The target was Inclusion body protein, from Pseudomonadota.

Target sequence: MSEIIDVIINVDTDNLMKTYPNPSTDPSTPTAIGHNFAYMIAPTAYVKSGQATGDLSISADVGDTIRWRMNSMSGNTSYSADLMNLMRFSGTQVTSVVEGKLTEPQTPIPEGGLGSILLPPTYLCVPQYDFYLSADVVTSGTENYNVSFAVLYYHSGSINTLGYFVWDPTISAS

Starting minibinder sequence: SAFMLAFIASLYRKMSPEEQEKFLKMVAQSAEGLQVELDAAKSEEDRKRIFRDQMRMIARYAAYAAQYEEEERARQ

Backbone model:
């Protein structure tokens, strides 16, 4: 039975940009960073180790699909984090080449959610954009990845690329 | 460690001048943040781990750059 495994990569972009204020502006040579700027989370059933760390290991079967999303923890800066690639650097090719997907699912939110929510709540379904990189598990084994991403800032109608970054988590799938 | 630095130096010498320039820029950018991470580390164990992780990534970049140059020559 094939399953969909969602992995969320949460990046502390405020701290990242303070720590690396002059990162690469060339996407082919991203700035290497430590493993404590990102927190990778998957559903408990698929986690082998490293839940909520920069080194998540998951369990997947041949025929499963893995979807990676990236969130920016940017409460003081409004920086965005844009997942660019997961590129194998060692191990067996366990997954297909990643592909970007953009969907717009209808998502219920509480009415009045911009302020105090009254009880009992009522809900409004709104479209929300959902971007992820997707790959299929095609072989059993262990695959080690580079995770590369951009930090962006939207201001005055323009997207400003603040930098390109990479780290090498120990992601494995079986 | 001295072995890691010697390995990186050997890979660096295999790079083209353009690749060498890109590599040195990447190292400089990573070194700036690495020092901040090392200064903020809570223990010597964390400091060693942080340094090892960054050095491994730098070495991997050097290996990719050296391998790319060999593949370009092979294409003729």
């Amino acid at each position: 039975m094939s399953e969909i495994i969602d992995v969320i990569i949460n990046v502390d972009t405020d701290n990242l940009m303070k720590t690396y204020p002059n990162p690469s502006t060339d996407p082919s040579t991203p700035t290497a960073i430590g493993h404590n700027f990102a927190y990778m989370i998957a559903p408990t059933a698929y986690v082998k180790s490293g839940q909520a760390t920069g080194d998540l290991s998951i369990s997947a079967d041949v025929g499963d699909t893995i979807r990676w999303r990236m969130n920016s923890m940017s409460g003081n800066t409004s920086y965005s984090a844009d997942l660019m690639n997961l590129m194998r650097f060692s191990g067996t090719q366990v997954t297909s080449v990643v592909e970007g997907k953009l969907t717009e699912p209808q998502t219920p939110i509480p009415e009045g959610g911009l302020g105090s929510i009254l009880l009992p709540p009522t809900y409004l379904c709104v479209p929300q954009y959902d971007f992820y990189l997707s790959a299929d598990v095609v072989t059993s084994g262990t695959e080690n990845y580079n995770v590369s991403f951009a930090v962006l800032y939207y201001h005055s109608g323009s997207i400003n690329t603040l930098g390109y970054f990479v780290w090498d988590p120990t992601i494995s799938a079986s | 460690s001295a072995f890691m630095l010697a390995f990186i130096a050997s890979l660096y010498r295999k790079m083209s001048p353009e690749e060498q320039e890109k590599f040195l820029k990447m190292v400089a950018q990573s070194a700036e943040g690495l020092q901040v991470e090392l200064d903020a580390a809570k223990s010597e164990e964390d400091r060693k781990r942080i340094f090892r992780d960054q050095m491994r990534m730098i070495a991997r970049y050097a290996a990719y750059a050296a391998q790319y140059e060999e593949e370009e020559r092979a294409r003729q």

All structures and outcomes here were predicted by computer, and none was tested experimentally.

The first design made the substitution Q29->V in binder helix 2, where the glutamine had rested against target S24 and hydrogen-bonded to target T31. In a word, predicted binding was worse. Valine lay against T31 but had no polar side-chain group, so the missing hydrogen bond was a likely cause. The starting sequence remained the template, meaning the best design so far, on which each new one was built.

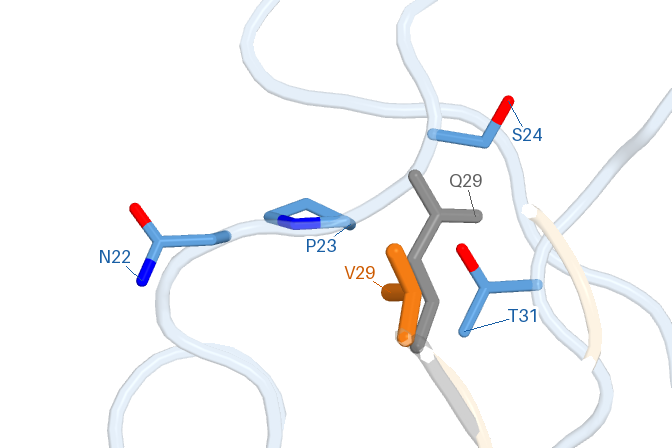
Q29->V is shown near target N22, P23, S24 and T31, with the old side chain in gray, the new one in orange and target residues in blue. Each close-up shows one of several predicted models, with close polar atoms joined by dashes; the description keeps to bonds found in a majority of the models.

E37->Q altered a helix 2 glutamate that had hydrogen-bonded to target Y20 and the backbone of target G34 while touching target F37. The variant's predicted affinity decreased sharply, and it could not be placed reliably on the target. Glutamine has nearly the same shape, which suggested that the site depended on the carboxylate's charge or its strength as a hydrogen-bond acceptor.

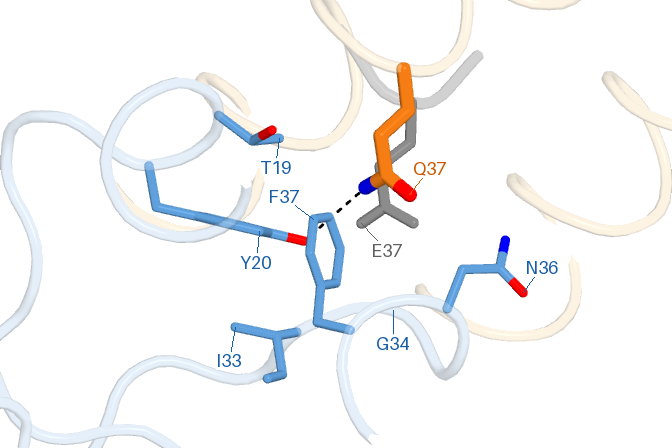
E37->Q is shown with target T19, Y20, I33, G34, N36 and F37.

S30->M replaced a small helix 2 residue that had formed a hydrogen bond with the backbone of target A32. With this substitution, the binder was predicted to hold the target far less firmly. No dependable bound arrangement emerged. A serine that reaches the target backbone sits close to it, so methionine probably crowded the site as well as removing the hydroxyl.

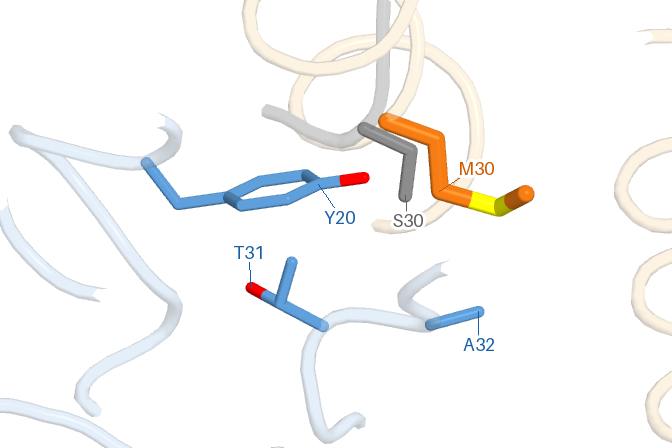
S30->M is shown with target Y20, T31 and A32.

K22->S shortened a lysine, earlier in helix 2, that had leaned on target T29. This variant bound less well than the template in the prediction. Serine only grazed T29, and a new hydrogen bond from binder Q54 to the backbone of target I33 did not make up for the change. The lysine's reach appeared to be useful.

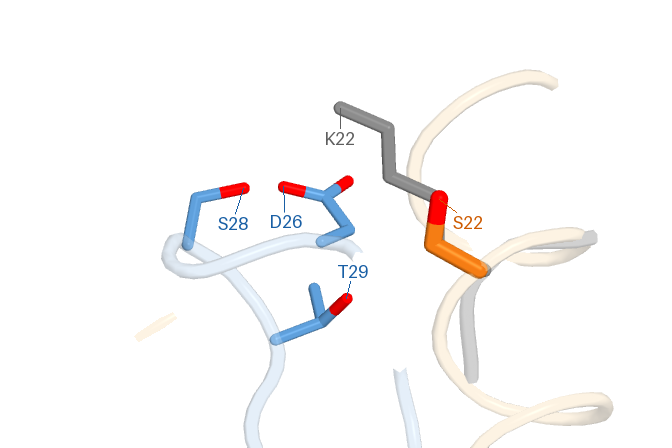
K22->S is shown with target D26, S28 and T29.

The next change was L34->A, at a helix 2 leucine that had only brushed target Y20. The computed outcome was a steep decline in binding, with no trustworthy placement of the binder. So faint a contact did not explain so large a loss. The leucine may have supported the binder's own fold, holding its neighbours in position.

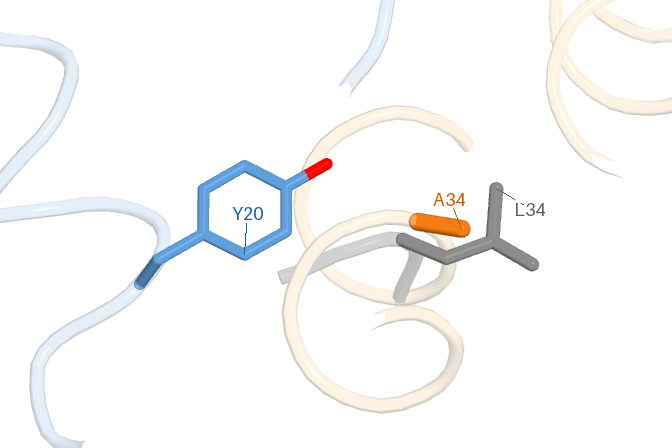
L34->A is shown with target Y20.

In binder helix 3, R60->M replaced an arginine that had lain against target F89 and formed a salt bridge with target D168. The prediction was that this weakened binding. Methionine kept the F89 contact and reached target N146, but these contacts apparently did not compensate for the lost charge pair.

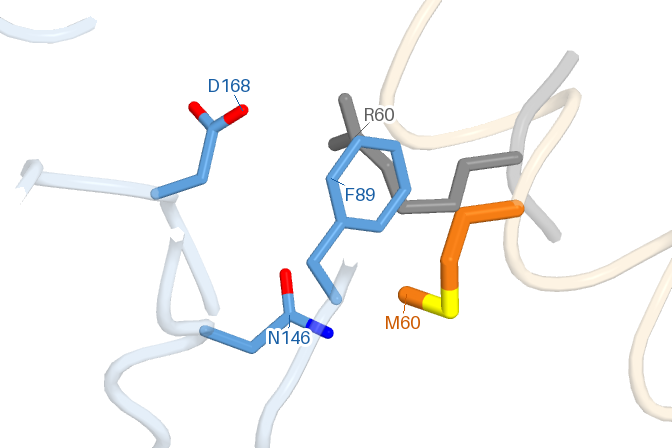
R60->M is shown with target F89, N146 and D168.

R60->N put a short, polar side chain in place of the same arginine, the partner of target F89 and D168. The computed verdict on binding was, in a word, worse. Asparagine still touched F89 and made a hydrogen bond to D168. That neutral bond seemed an incomplete replacement for the salt bridge, and the template kept R60.

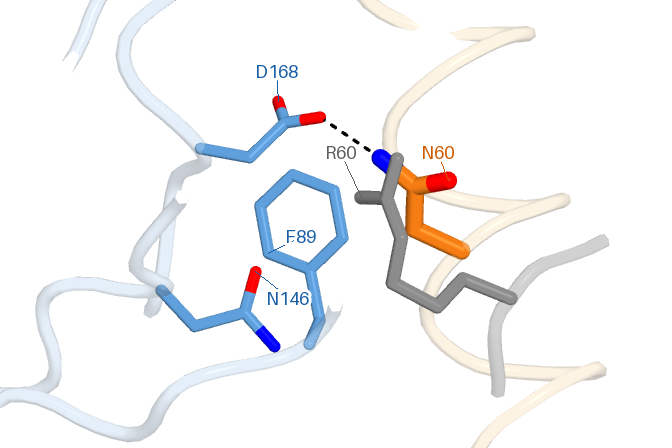
R60->N is shown with target F89, N146 and D168.

Q54->V changed a helix 3 glutamine that had hydrogen-bonded to target Y20 and the backbone of target A32, and had touched target I33. The variant's predicted affinity was roughly maintained, so the template stayed as it was. Valine made nonpolar contact with A32 and I33. Elsewhere, binder Q29 met target P23, while binder K22 lost its contact with target T29. Hydrophobic packing plausibly offset the missing hydrogen bonds.

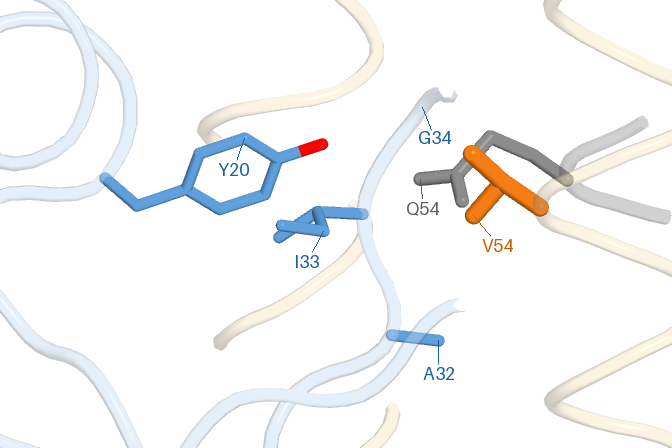
Q54->V is shown with target Y20, A32, I33 and G34.

S30->I placed a branched, nonpolar residue in helix 2, where serine had bonded to the backbone of target A32. The modelled binder held the target much less firmly and had no reliable position on it. Isoleucine and methionine differ in shape, but both are larger than serine and lack its hydroxyl. Bulk, the lost bond or both could have been responsible.

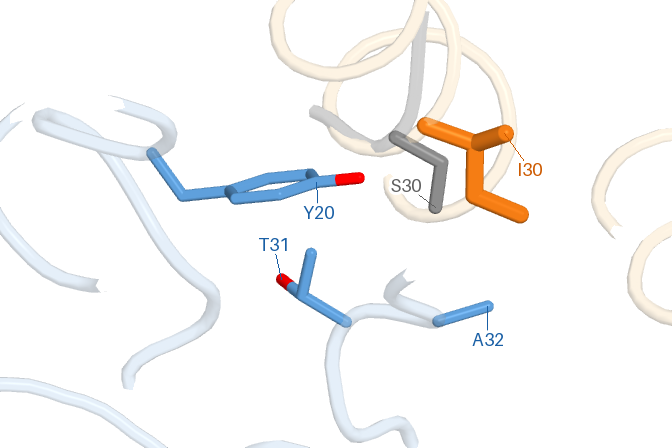
S30->I is shown with target Y20, T31 and A32, with the variant superimposed on the earlier design's pose.

R60->F introduced an aromatic ring in helix 3, where arginine had contacted target F89 and paired with target D168. This variant was predicted to bind worse than the template. Phenylalanine settled against target M87, F89 and N146 but no longer engaged D168. As with methionine, nonpolar contact from this side chain alone seemed insufficient to repay that loss.

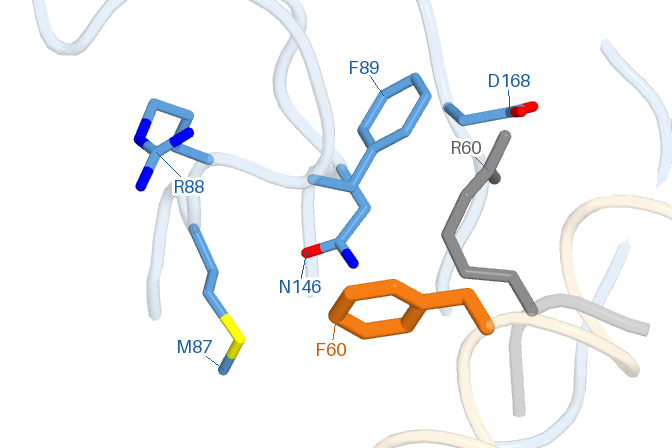
R60->F is shown with target M87, R88, F89, N146 and D168.

Another change was Q54->H, at the helix 3 glutamine that had touched target I33 and bonded to target Y20 and the A32 backbone. The computed outcome was an improvement in binding, and this design became the template. Histidine kept the Y20 bond and the I33 contact, while its backbone partner became target G34. Binder Q29 also gained packing against target T31. The ring may have combined close packing, which valine had offered, with the ability to hydrogen-bond.

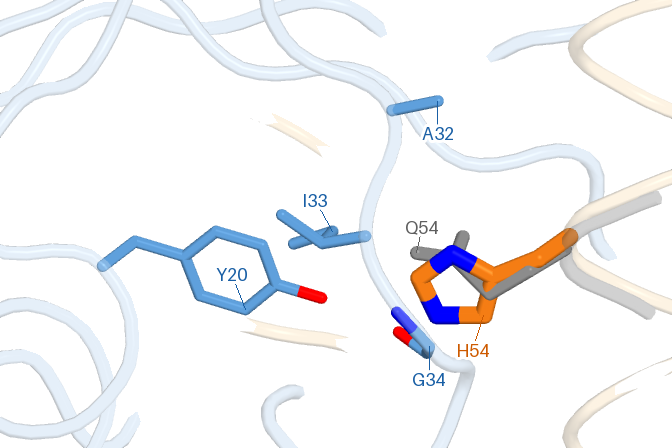
Q54->H is shown with target Y20, A32, I33 and G34.

On the template carrying H54, R60->V removed the arginine that had touched target F89 and formed the salt bridge with target D168. The prediction was that binding stayed about the same, and the substitution was not kept. Valine touched F89, binder M57 reached target N146, and binder Y64 met target M87 and hydrogen-bonded to N146. Packing was lost between binder Q29 and target T31, and between binder Y61 and target T29. The neighbours' gains may have compensated for the salt bridge, although the changed template prevented a clean comparison with the earlier substitutions here.

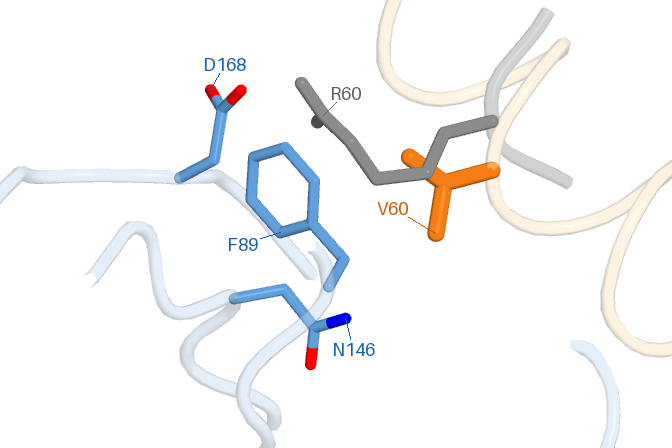
R60->V is shown with target F89, N146 and D168.

Q29->S shortened the helix 2 glutamine, which in this template had touched target P23, S24 and T31 and hydrogen-bonded to T31 and the S24 backbone. In a word, predicted binding was better, and S29 joined H54 in the template. Serine kept both the bond and the packing with T31, although binder S30 no longer pressed on target A32, nor binder Y61 on target T29. Set beside valine, this suggested that the T31 bond mattered. The contacts did not explain the gain itself, though a shorter side chain may have been easier to hold in place.

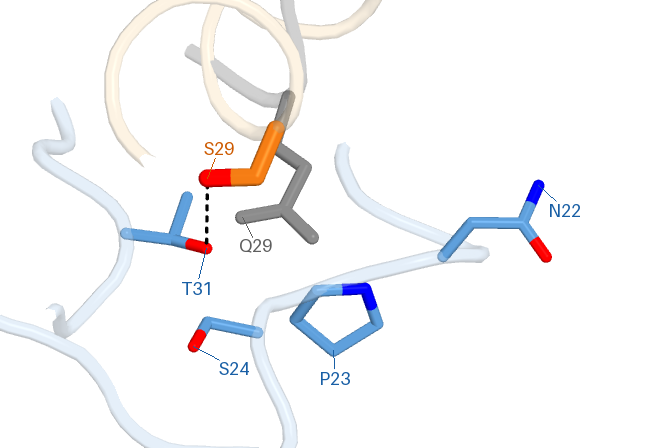
Q29->S is shown with target N22, P23, S24 and T31.

M57->L exchanged one hydrophobic residue for another in helix 3, where methionine had sat among target A32, N146, V166, W167 and D168. The variant's predicted affinity increased, and L57 was carried forward. Leucine retained these partners except N146. With no new contact to account for the gain, one plausible reading was that the less flexible leucine fitted the patch while giving up less freedom of motion.

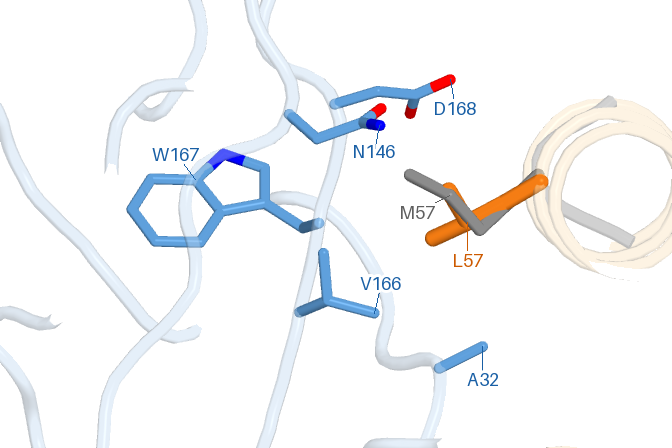
M57->L is shown with target A32, N146, V166, W167 and D168.

E32->W put a large aromatic residue in helix 2, where glutamate had rested on target P21. The binder was predicted to hold the target about as firmly as before, and the template kept E32. Tryptophan also rested on P21. Binder H54 gained packing and a backbone hydrogen bond with target A32 but lost its bond to target Y20, and binder S29 lost packing with target P23 and T31. The negative charge appeared dispensable when the P21 contact survived.

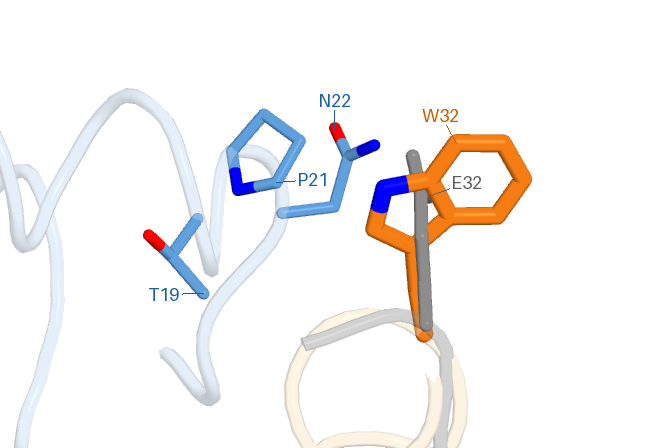
E32->W is shown with target T19, P21 and N22.

E32->Q swapped that same glutamate, which had lain against target P21, for its neutral amide. In the prediction, this variant bound the target worse, and it was set aside. Glutamine made only glancing contact with target T19, P21 and N22. Since uncharged tryptophan had been tolerated, looser packing against P21 was a likelier cause than the loss of charge alone.

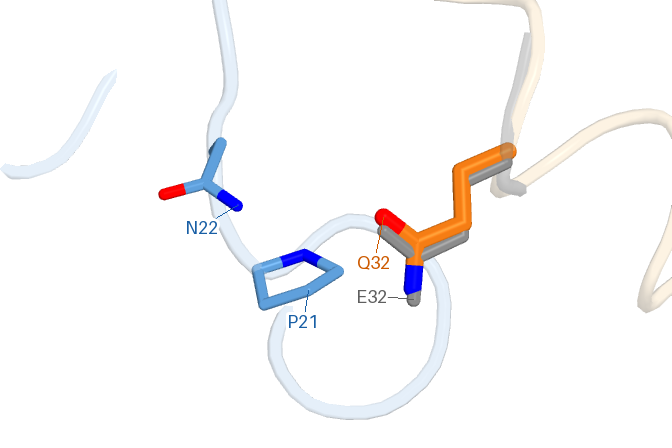
E32->Q is shown with target P21 and N22.

The next substitution was A65->Q, at a helix 3 alanine that had made no consistent contact with the target. The computed outcome was stronger binding, and the design became the template. Glutamine reached target S28. Elsewhere, binder K25 met target T29, binder S29 met target S24, and binder E32 hydrogen-bonded to target N22. Binder S29 lost packing with target P23 and T31, and binder H54 lost its bond to the target G34 backbone. The longer side chain probably extended the interface, though these other shifts may also have contributed.

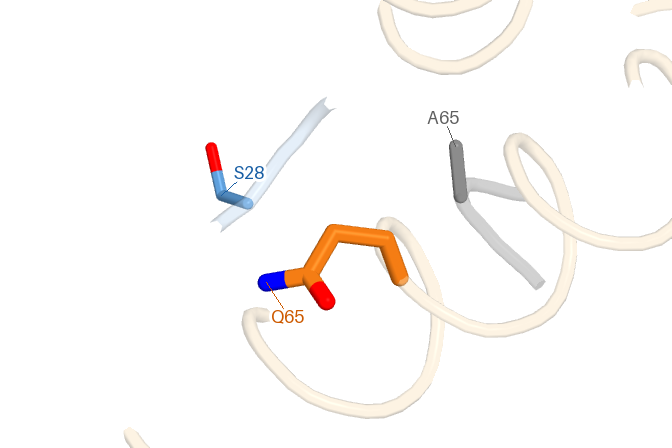
A65->Q is shown with target S28, with the old binder superimposed on the new pose.

The best design overall carried Q29->S + Q54->H + M57->L + A65->Q. It was predicted to bind far better than the starting design, and its interface was modelled with confidence.

Final sequence: SAFMLAFIASLYRKMSPEEQEKFLKMVASSAEGLQVELDAAKSEEDRKRIFRDHMRLIARYAAYQAQYEEEERARQ

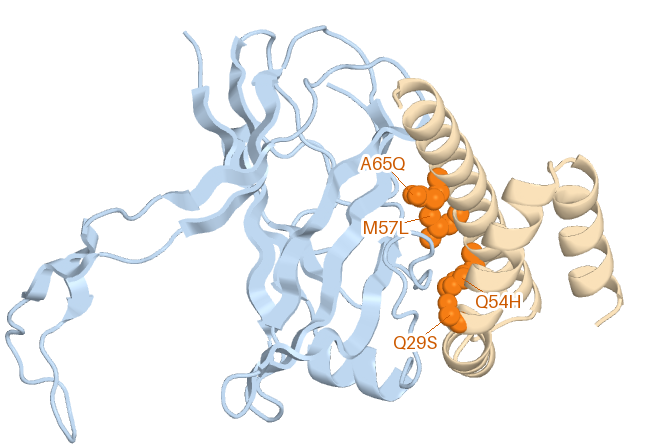
The whole final complex is shown with the target in pale blue, the binder in pale orange and the side chains that differ from the start as orange spheres.

Taken together, the predictions favored a binder whose helix 2 met the target's loops with well-placed polar groups. The most sensitive binder positions were E37, facing target Y20 and the G34 backbone, S30, against the target A32 backbone, and L34, whose side chain may have served the fold. Binder position 29 did best with a small hydrogen-bonding partner for target T31. Position 22 preferred a side chain long enough to reach target T29, and position 32 one that lay firmly against target P21.

On helix 3, the predictions favored histidine at 54 beside target A32 and I33, leucine at 57 against target A32, V166 and W167, and glutamine at 65 reaching target S28. Arginine at 60, paired with target D168, was never bettered, although valine roughly matched it on one template. Binder Y61 and Y64 covered the surface around target M87 but were never varied. The substitutions to avoid most were bulky nonpolar residues at binder position 30, the neutral amide at 37 and truncation to alanine at 34. Smaller predicted penalties came with serine at 22, valine at 29, glutamine at 32, and methionine, asparagine or phenylalanine at 60.